User: I have the sequence of the target, a methionine–tRNA ligase from Planctomycetota, possibly just one domain of it: MRTHHETPPFTNQRGPAMSETQITAADAPATQQPAGKPEITFDDFAKIDLRVAKVVHAEPHPNADKLLKLQLDDGSGTPRQICAGIRAQYAPEDLVGKLIVIVANLAPRKLRGEESRGMLLAASDAEKGAEERSVVVISPSADIAPGAIVS
I also have a starting nanobody, numbered straight along its chain: QVQLVESGGSLVQPGGSLRLSCAASGRTSDTIFMGWFRQAPGKEREFVAAIDWDDGRTNYADSAKGRFTLSRDNTKNTVYLQMNSLKPDDTAVYYCAAQEGDGWAFREGTAEYWGQGTQVTVSS

Modelled complex:
């Protein structure tokens, strides 16, 4: 019997735009699934350091309207700052104390003048810029210590 | 919303130079990358150059390295692509693009705002 692997993965078929044009303009943008990414090996996944962290402090980014600046307990004993583009969806007070999942081994960079040492994971139901888009931060389903490994 | 307007595309001879401009207007406080892509007839759109809005670091496609220079004017929210030693293979529509938010890389799939494009033609 054929496996689920032979069922085509969900893809946004940009080449044959007919599937998108068959959806009425009023209904399509908010509910479209983003295109899938190419297959990877487990070794590719294993390069990513996914960790649980706890939001200790959150505030609006001083220089960007869409960013929050978060101070995290990542279990290391050294505070970690990240900047995250979730200000439209979360007030700072709603994040303090929350456990989140981060990619801990991205090279640090500045975002509008503030250092970001990783990124949080969030789920979204539409592409960035869509008029009606939900963005939900990814958290453990139960309490667990900051620094816990995610795999 | 960010609006992007390109200018400077023209017909030039091989070996010539052109300077493209891209002015960003509207709400630009969240811009983190700006840059250029190009699309030759019958080909896929490809990356040319990008600038990190925070530290001014630039990245170039291999086809552009050594010939093209990307620069910016923060006071006008404008980037410039100086193109030297132009070749017929550089003929394309050049698109300015911008990315907002908290991204870590600038790619066609992550760029959120696009200009209408400006035609560059390198021909005898």
């Amino acid at each position: 019997m054929r496996t689920h692997h032979e069922t085509p993965p969900f893809t946004n078929q940009r080449g044959p735009a007919m599937s998108e044009t068959q959806i009425t303009a009023a209904d399509a943008p908010a509910t479209q699934q983003p295109a899938g990414k190419p297959e990877i090996t487990f070794d590719d996944f294993a390069k990513i350091d996914l960790r649980v962290a706890k939001v200790v402090h959150a505030e609006p980014h001083p220089n960007a309207d869409k960013l929050l600046k978060l101070q995290l307990d990542d279990g290391s004993g050294t505070p970690r700052q990240i900047c995250a583009g979730i200000r439209a969806q979360y007030a700072p007070e709603d994040l303090v104390g929350k456990l989140i999942v981060i990619v801990a081994n991205l090279a640090p960079r500045k975002l509008r003048g503030e250092e970001s040492r990783g990124m949080l994971l969030a789920a979204s139901d539409a592409e960035k810029g869509a008029e009606e888009r939900s963005v939900v931060v990814i958290s453990p389903s139960a309490d667990i210590a900051p620094g816990a490994i995610v795999s | 919303q960010v609006q992007l307007v390109e200018s400077g595309g023209s017909l030039v001879q091989p070996g010539g130079s052109l300077r493209l401009s891209c002015a960003a207007s509207g709400r630009t406080s969240d811009t983190i990358f700006m840059g250029w892509f190009r699309q030759a007839p019958g080909k896929e759109r490809e990356f040319v150059a990008a600038i990190d809005w925070d530290d001014g670091r630039t990245n170039y496609a291999d086809s552009a390295k050594g010939r093209f220079t990307l620069s910016r004017d923060n006071t006008k929210n404008t980037v410039y692509l100086q193109m030297n030693s132009l070749k017929p293979d550089d003929t394309a529509v050049y698109y300015c693009a911008a990315q907002e938010g908290d991204g870590w890389a600038f790619r066609e799939g992550t760029a959120e705002y696009w200009g209408q494009g400006t035609q560059v033609t390198v021909s005898s």
Where does the one sit on the other?

Model: The structures here, like the binding effects, are plausible but computed, and nothing has been measured. In the model, the nanobody covers a patch of the target formed by the loop around Asn63 to Leu67, the stretch from Leu106 to Gly113, the strand residues Cys83 and Ala84, and Lys128. The patch is rich in positive charge, from Lys66, Arg109, Lys110, Arg112 and Lys128, with Asp65 as an acidic exception. On the binder, CDR1 places Arg27 against Asp65 and Ile32 over Leu111 and Arg112. CDR2 contributes Asp52, paired with Arg109, and Asp54, next to Arg112. In CDR3, Glu100 and Glu112 form salt bridges with Lys66 and Lys128, while Trp104 packs around Leu106 and Arg109.

User: The first design combines T28I and F33S in CDR1 with Y113K in CDR3. What happens?

Model: Phe33 packs on the target's Arg109, while Thr28 and Tyr113 only graze Arg112 and Lys66. The design is predicted to impair binding, so the start remains the best design so far. Ser33 hardly reaches Arg109, and Lys113 has no steady contact. A likely factor is the small Ser giving up Phe's broad surface, though the three mutations aren't separated.

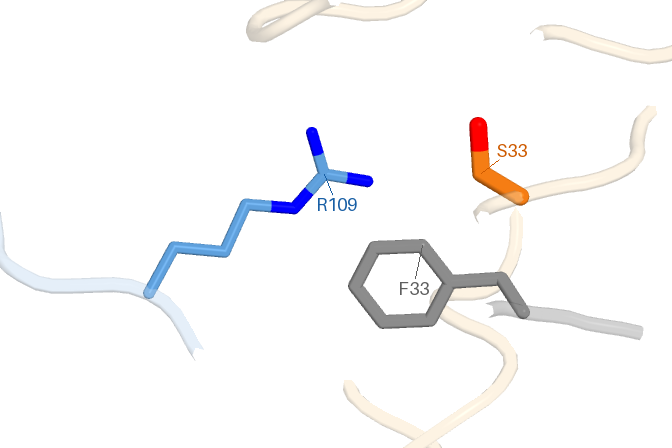
F33S beside the target's Arg109, with the old side chain in gray, the new one in orange and the target in blue. Each close-up shows one of several predicted models, with close polar atoms joined by dashes; only those that persist from model to model count as bonds in the text.

User: What about T31I and I32Q in CDR1, together with G103Y in CDR3?

Model: Thr31 and Gly103 each use their backbone, to hydrogen-bond Arg112 and Arg109 of the target. Ile32 packs on Leu111 and Arg112. Predicted affinity falls sharply, and the design is dropped. Ile31 keeps its backbone bond, and Gln32 gains hydrogen bonds to the target's backbone at Lys110 and Arg112, but Tyr103 swings onto Lys128 and the binder shifts. Perhaps a bulky side chain doesn't fit where Gly103 sat.

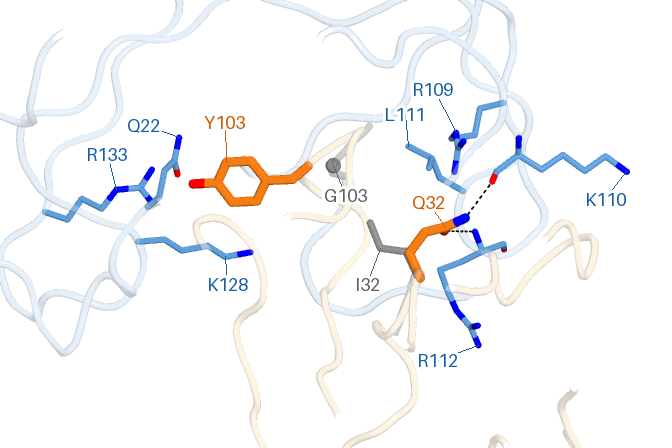
I32Q and G103Y near the target's Arg109, Leu111, Arg112 and Lys128, with the old binder laid onto the new pose.

User: Next, T31N in CDR1, D54I in CDR2 and G101I in CDR3?

Model: Asp54 is the busiest of these: its side chain hydrogen-bonds the target's backbone at Arg112 and Gly113 and packs on Lys110, Leu111 and Arg112. Thr31 offers its backbone bond to Arg112, and Gly101 touches little. By the model, this design is much less likely to bind, and the start stays in place. It has no reliable predicted pose, so no new contacts can be read. Ile54 can't replace Asp's charge or hydrogen bonds, which may be part of the problem.

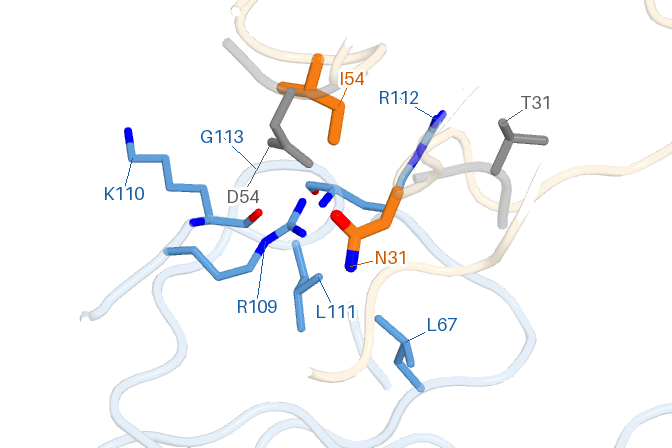
T31N and D54I near the target's Lys110, Leu111, Arg112 and Gly113, with the variant laid onto the earlier design's pose.

User: And three CDR3 mutations, E100D, G103Y and R107Y?

Model: Glu100 packs on Lys66 and forms a salt bridge with it, and its backbone bonds to Lys128. Gly103 has its backbone bond to Arg109, and Arg107 has no steady contact. Predicted binding is weaker, so the start is kept. Asp100 retains the salt bridge and backbone bond but not the packing, which fits its shorter side chain. Tyr103 again lies on Lys128 and the binder shifts, so the blame can't be assigned to one mutation.

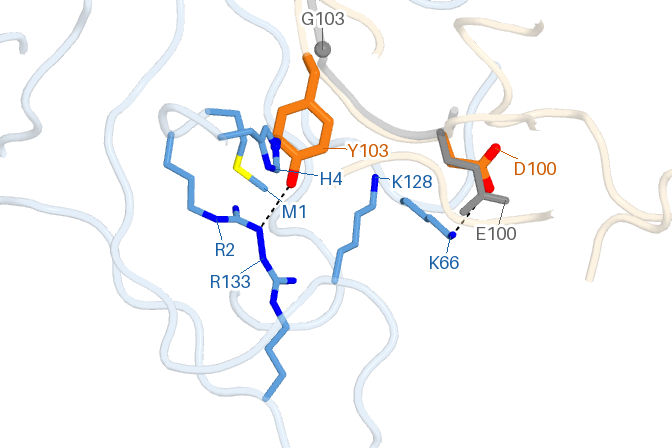
E100D and G103Y near the target's Lys66 and Lys128.

User: Now D30S and T31N in CDR1, with D54E in CDR2?

Model: Asp30 packs along Ala64, Asp65 and Lys66, and its side chain bonds to the target's backbone at the last two, despite sitting close to the like charge of Asp65. Thr31 and Asp54 make the contacts already described. The design is expected to reduce affinity severely and isn't carried forward. With no dependable pose, the contacts can't explain why. Glu54 keeps the charge but is longer than Asp, so a poor fit is possible.

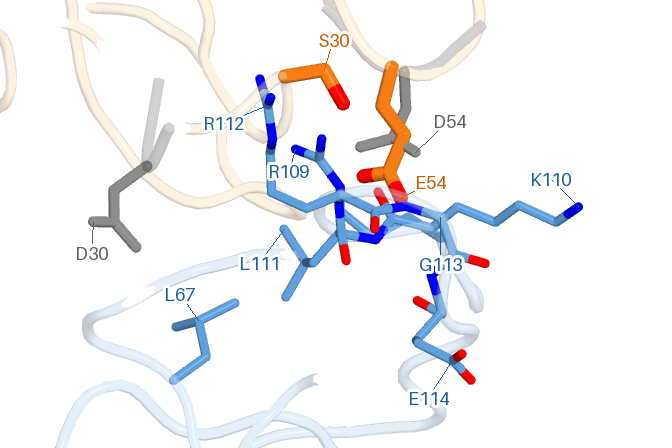
D30S and D54E near the target's Lys110, Leu111, Arg112 and Gly113, with the variant laid onto the earlier design's pose.

User: Try T31I again, this time with G109S in CDR3.

Model: Thr31 touches Arg112 through its backbone, and Gly109 has no steady contact with the target. This design is predicted to improve binding, and it becomes the best design so far, carrying both mutations forward. Yet the listed contacts are the same: Ile31 keeps the backbone bond and Ser109 touches nothing steadily. The contacts therefore don't explain the gain, or show which mutation brings it.

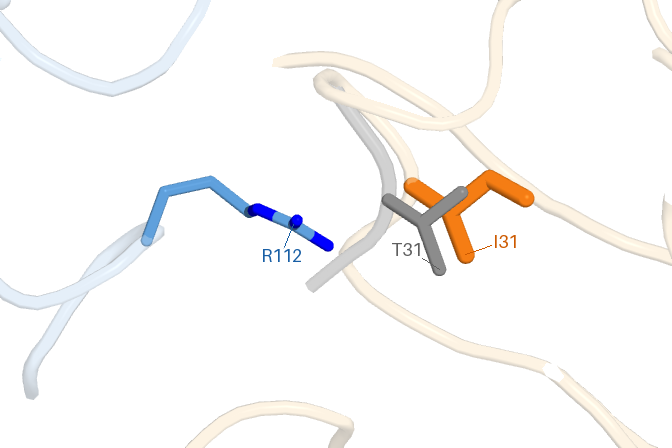
T31I beside the target's Arg112.

User: From there, I31E in CDR1 with G103P and A105P in CDR3?

Model: Ile31 and Gly103 hold their backbone bonds to Arg112 and Arg109, while Ala105 makes no steady contact. Predicted affinity drops heavily, and the previous design stays best. No trustworthy pose comes out. Proline is rigid and lacks the backbone hydrogen that other residues can offer, so two of them may disturb the CDR3 loop, but Glu31 could matter too.

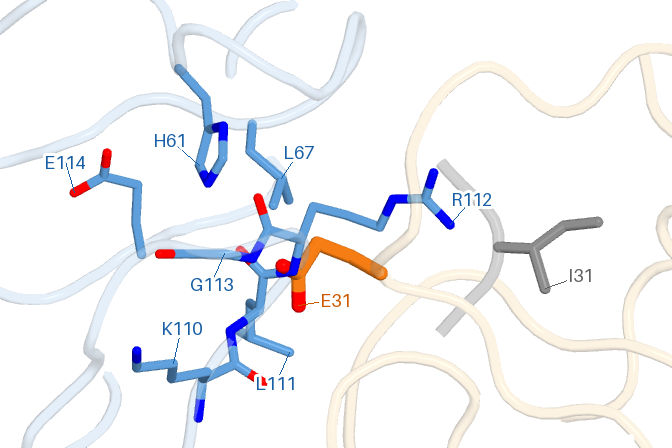
I31E near the target's Lys110, Leu111 and Arg112, with the variant laid onto the earlier design's pose.

User: What if aromatic residues change, with D54W in CDR2 and W104F in CDR3?

Model: Asp54 bonds and packs around Lys110 to Gly113. Trp104 now packs on Leu106, Arg109, Gly118 and Met119. The model makes this design far less likely to bind, and it is set aside. Its pose is unreliable. Trp54 loses Asp's negative charge beside a basic stretch, and Phe104 is smaller than Trp, so either change could contribute.

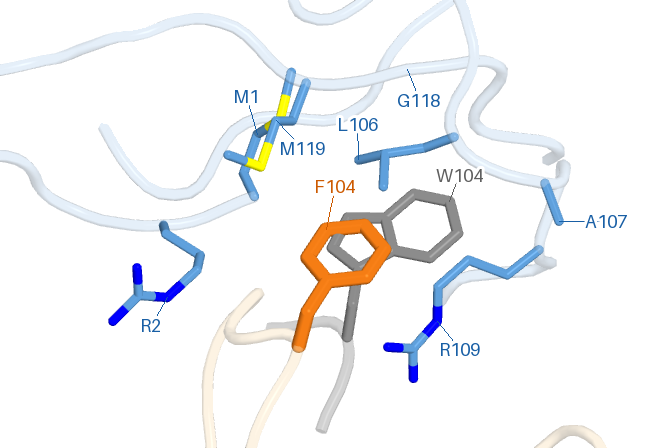
W104F near the target's Leu106, Arg109, Gly118 and Met119.

User: Then three CDR1 mutations, S29V, I31M and F33V?

Model: Ser29 hydrogen-bonds Asp65 with its side chain and Arg112 with its backbone. Ile31 has its backbone bond to Arg112, and Phe33 packs on Arg109. The design is expected to bind less well, leaving the best design so far unchanged. Val29 and Met31 keep the backbone bonds, but Val29 has no polar group to reach Asp65, a probable cost. Val33 leaves Arg109 for the target's Met1 as the binder shifts.

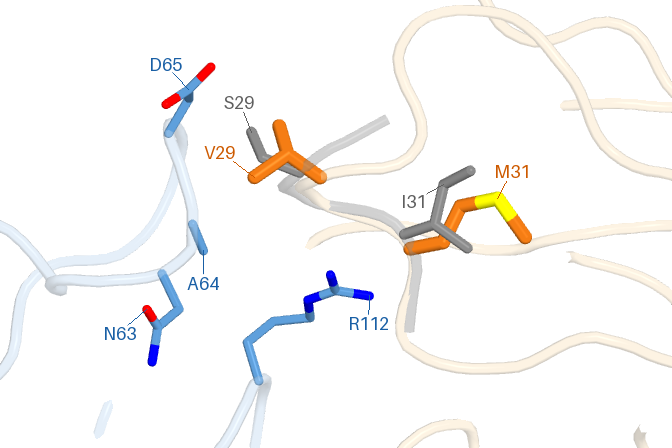
S29V and I31M near the target's Asp65 and Arg112.

User: How about I32L in CDR1 with G103N in CDR3?

Model: Ile32 packs on Leu111 and Arg112, and Gly103 makes its backbone bond to Arg109. Predicted binding is much weaker, so neither mutation is kept. Leu32 packs on the same two residues, whereas Asn103 has no steady contact and the binder shifts. That points towards the lost bond at 103, although the pair isn't separated.

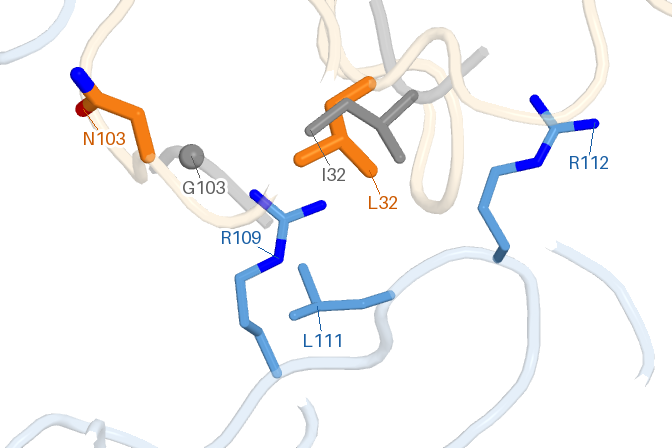
I32L and G103N near the target's Arg109, Leu111 and Arg112.

User: Next, D30S in CDR1 with A105V and Y113E in CDR3?

Model: Asp30 lies along Ala64 to Lys66, Ala105 has no steady contact, and Tyr113 just brushes Lys66. The design is predicted to impair binding and is not adopted. Ser30 still bonds to the target's backbone at Asp65 and Lys66, and also to Asp65's side chain, but it no longer packs on Ala64 or Asp65. Val105 and Glu113 have no steady contact. Losing a negative charge beside Lys66 may hurt, though the contacts don't settle it.

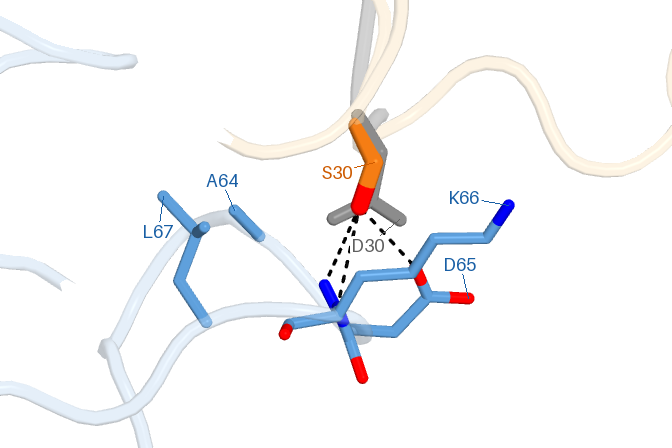
D30S near the target's Ala64, Asp65 and Lys66.

User: And R27L in CDR1, with G103R and W104Y in CDR3?

Model: Arg27 forms a salt bridge with Asp65, Gly103 bonds Arg109 through its backbone, and Trp104 packs around Leu106 and Arg109. Affinity is predicted to fall a long way, and the design is rejected. Tyr104 keeps much of the packing and even gains hydrogen bonds to Ser116 and Gly118. Leu27 and Arg103 have no steady contact. Leu's lack of charge, which ends the salt bridge, is one plausible cause among the three.

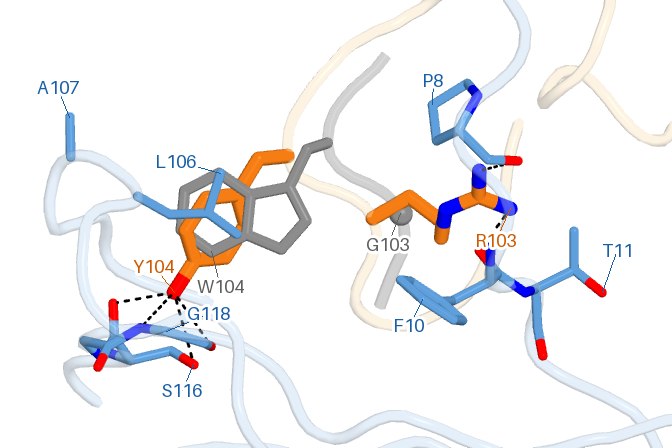
G103R and W104Y near the target's Leu106, Ser116 and Gly118.

User: Now S29N in CDR1 with D52E in CDR2?

Model: Ser29 bonds to Asp65 and, through its backbone, to Arg112, while Asp52 has a salt bridge with Arg109. This design is predicted to enhance affinity and becomes the best design so far, so both mutations go forward. Asn29 keeps both of Ser's bonds and adds one to the target's backbone at Asn63. Glu52 loses the salt bridge, but the binder shifts and Asp102's backbone now bonds to Arg109. The larger polar side chain at 29 probably helps, though D52E isn't tested apart from it.

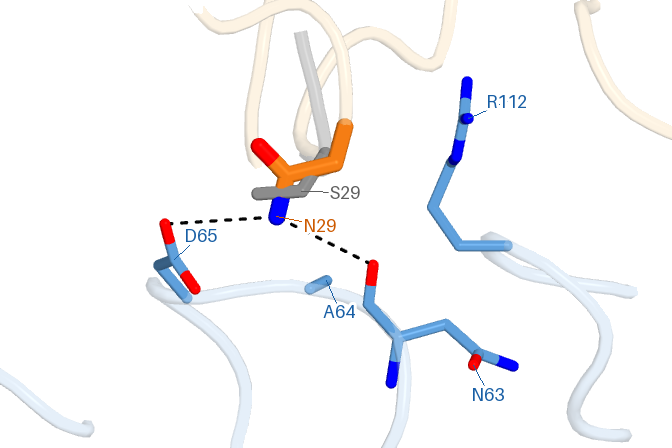
S29N near the target's Asn63, Asp65 and Arg112.

User: What do I31L and F33D in CDR1 do, alongside D102N in CDR3?

Model: Ile31 has its backbone bond to Arg112, and Phe33 now only skims Arg109. Asp102 packs on Ala84 and Gly85, bonds to Gly85's backbone with its side chain, and bonds to Arg109 with its own backbone. Predicted affinity declines, and the best design so far stands. Leu31 keeps its bond and Asp33 gains a salt bridge with Arg109, but Asn102 retains only the packing on Gly85. The new charge pair seemingly doesn't make up for what is lost around 102 and 103, where Gly103's bond disappears as well.

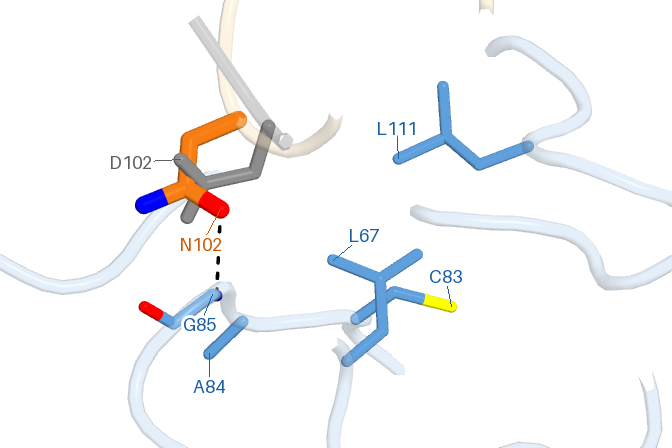
D102N near the target's Ala84 and Gly85.

User: F33Y in CDR1 and D54S in CDR2?

Model: Phe33 barely meets Arg109, while Asp54 bonds to the backbone at Arg112 and Gly113 and packs on Lys110 to Arg112. By the model, the design is less likely to bind, and it isn't kept. Tyr33 gains a hydrogen bond to Arg109. Ser54 still bonds to the target's backbone, at Lys110 and Arg112, but packs only on Lys110. Ser is smaller and uncharged, a reasonable explanation for the loss.

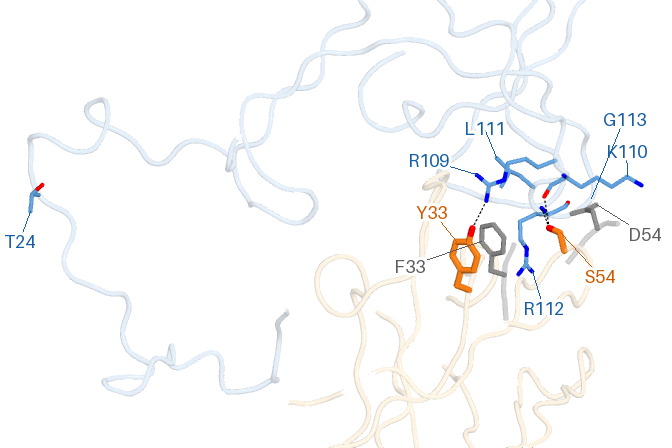
F33Y and D54S near the target's Arg109, Lys110, Arg112 and Gly113.

User: R27F in CDR1 with F106L in CDR3?

Model: Arg27 holds its salt bridge with Asp65, and Phe106 has no steady contact. Predicted binding is far weaker, so the design goes no further. Phe27 only grazes Arg112, Leu106 touches nothing steadily, and Asn29 loses its bond to Asp65 as the binder shifts. An uncharged Phe can't pair with Asp65, which is the likelier problem.

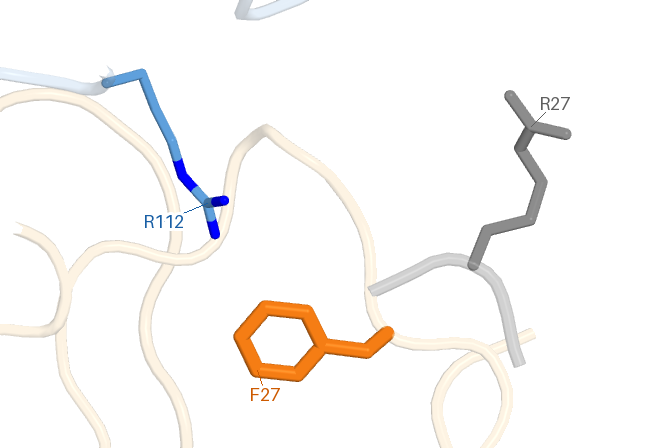
R27F near the target's Arg112, with the old binder laid onto the new pose.

User: Then Q99E, F106L and R107K, all in CDR3?

Model: Gln99 and Phe106 have no steady contact, and Arg107 barely touches Ala26 of the target. This design is predicted to bind more strongly, and it becomes the best design so far with all three mutations. Glu99 forms a salt bridge with Lys128, whereas Leu106 and Lys107 make no steady contact. The new pairing of opposite charges is the natural explanation, even though the mutations arrive together.

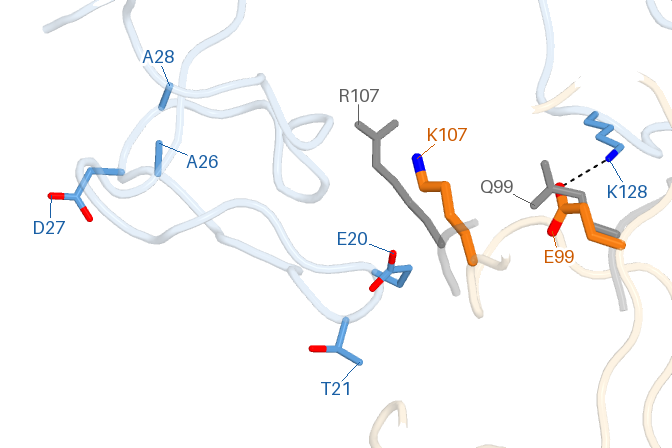
Q99E and R107K near the target's Ala26 and Lys128.

User: And D30H and I31Q in CDR1, with E99D in CDR3?

Model: Asp30 packs and bonds along Ala64 to Lys66, Ile31 has its backbone bond to Arg112, and Glu99 pairs with Lys128. Affinity is predicted to drop steeply, so the design is discarded. His30 moves towards Asn63 and no longer contacts Lys66. Gln31 keeps the backbone bond, while Asp99 barely touches Lys128, perhaps because it is shorter. Glu52 gains a salt bridge with Arg109, but that evidently isn't enough.

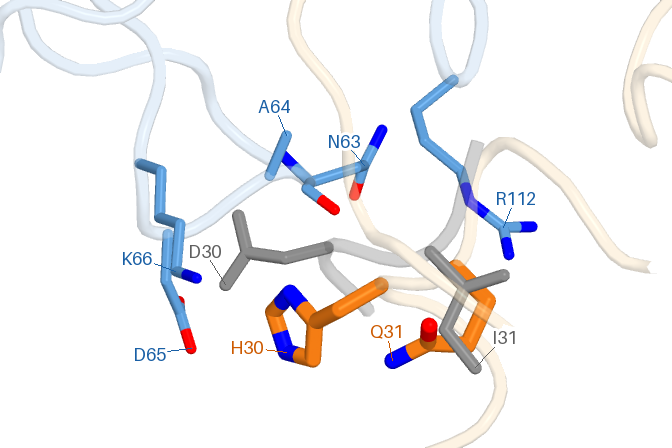
D30H and I31Q near the target's Asn63, Asp65, Lys66 and Arg112.

User: So which design ends up best?

Model: It is the one that introduced Q99E, F106L and R107K, which also carries S29N, T31I, D52E and G109S. It is predicted to bind far better than the start. Its sequence is: QVQLVESGGSLVQPGGSLRLSCAASGRTNDIIFMGWFRQAPGKEREFVAAIEWDDGRTNYADSAKGRFTLSRDNTKNTVYLQMNSLKPDDTAVYYCAAEEGDGWALKESTAEYWGQGTQVTVSS

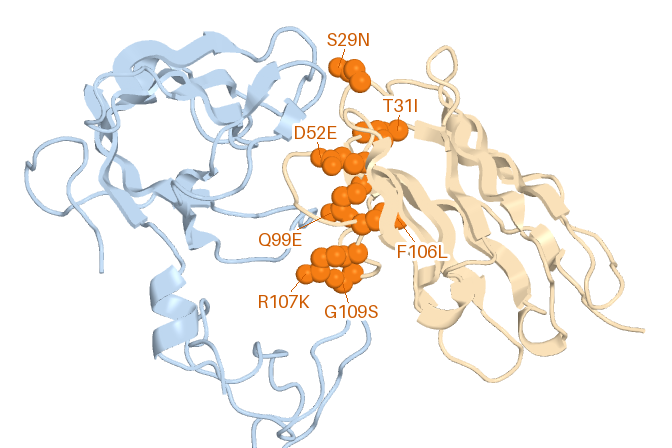
The whole final complex, with the target in pale blue, the binder in pale orange and the side chains that differ from the start as orange spheres.

User: What does this target want from a binder?

Model: Above all, the predictions favor acids set against its basic patch. Asp54 looks hard to replace: Ile, Glu, Trp and Ser all appear in weaker designs, so charge alone isn't enough and length seems to matter. Glu suits 99 and 100, facing Lys128 and Lys66, and the shorter Asp appears only in losing designs at both. Asp is also favored at 30 and 102.

Asp65 asks for the opposite: a positive Arg27, with a polar Asn29 nearby. Ile32 and Trp104 supply packing, and their substitutes all fall in weaker designs. Position 103 favors Gly, since Tyr, Asn, Arg and Pro all accompany losses. At 31, Ile is in the best design, but its benefit is unexplained, because the backbone bond survives several other side chains.

So avoid removing the charge at 27 or 54, crowding 103, or trusting one new contact to pay for several lost ones: Asp33 and Tyr33 both reach Arg109 in designs that are predicted to be weaker. Most of these mutations were tried in groups, so each lesson is a lean, not a proof.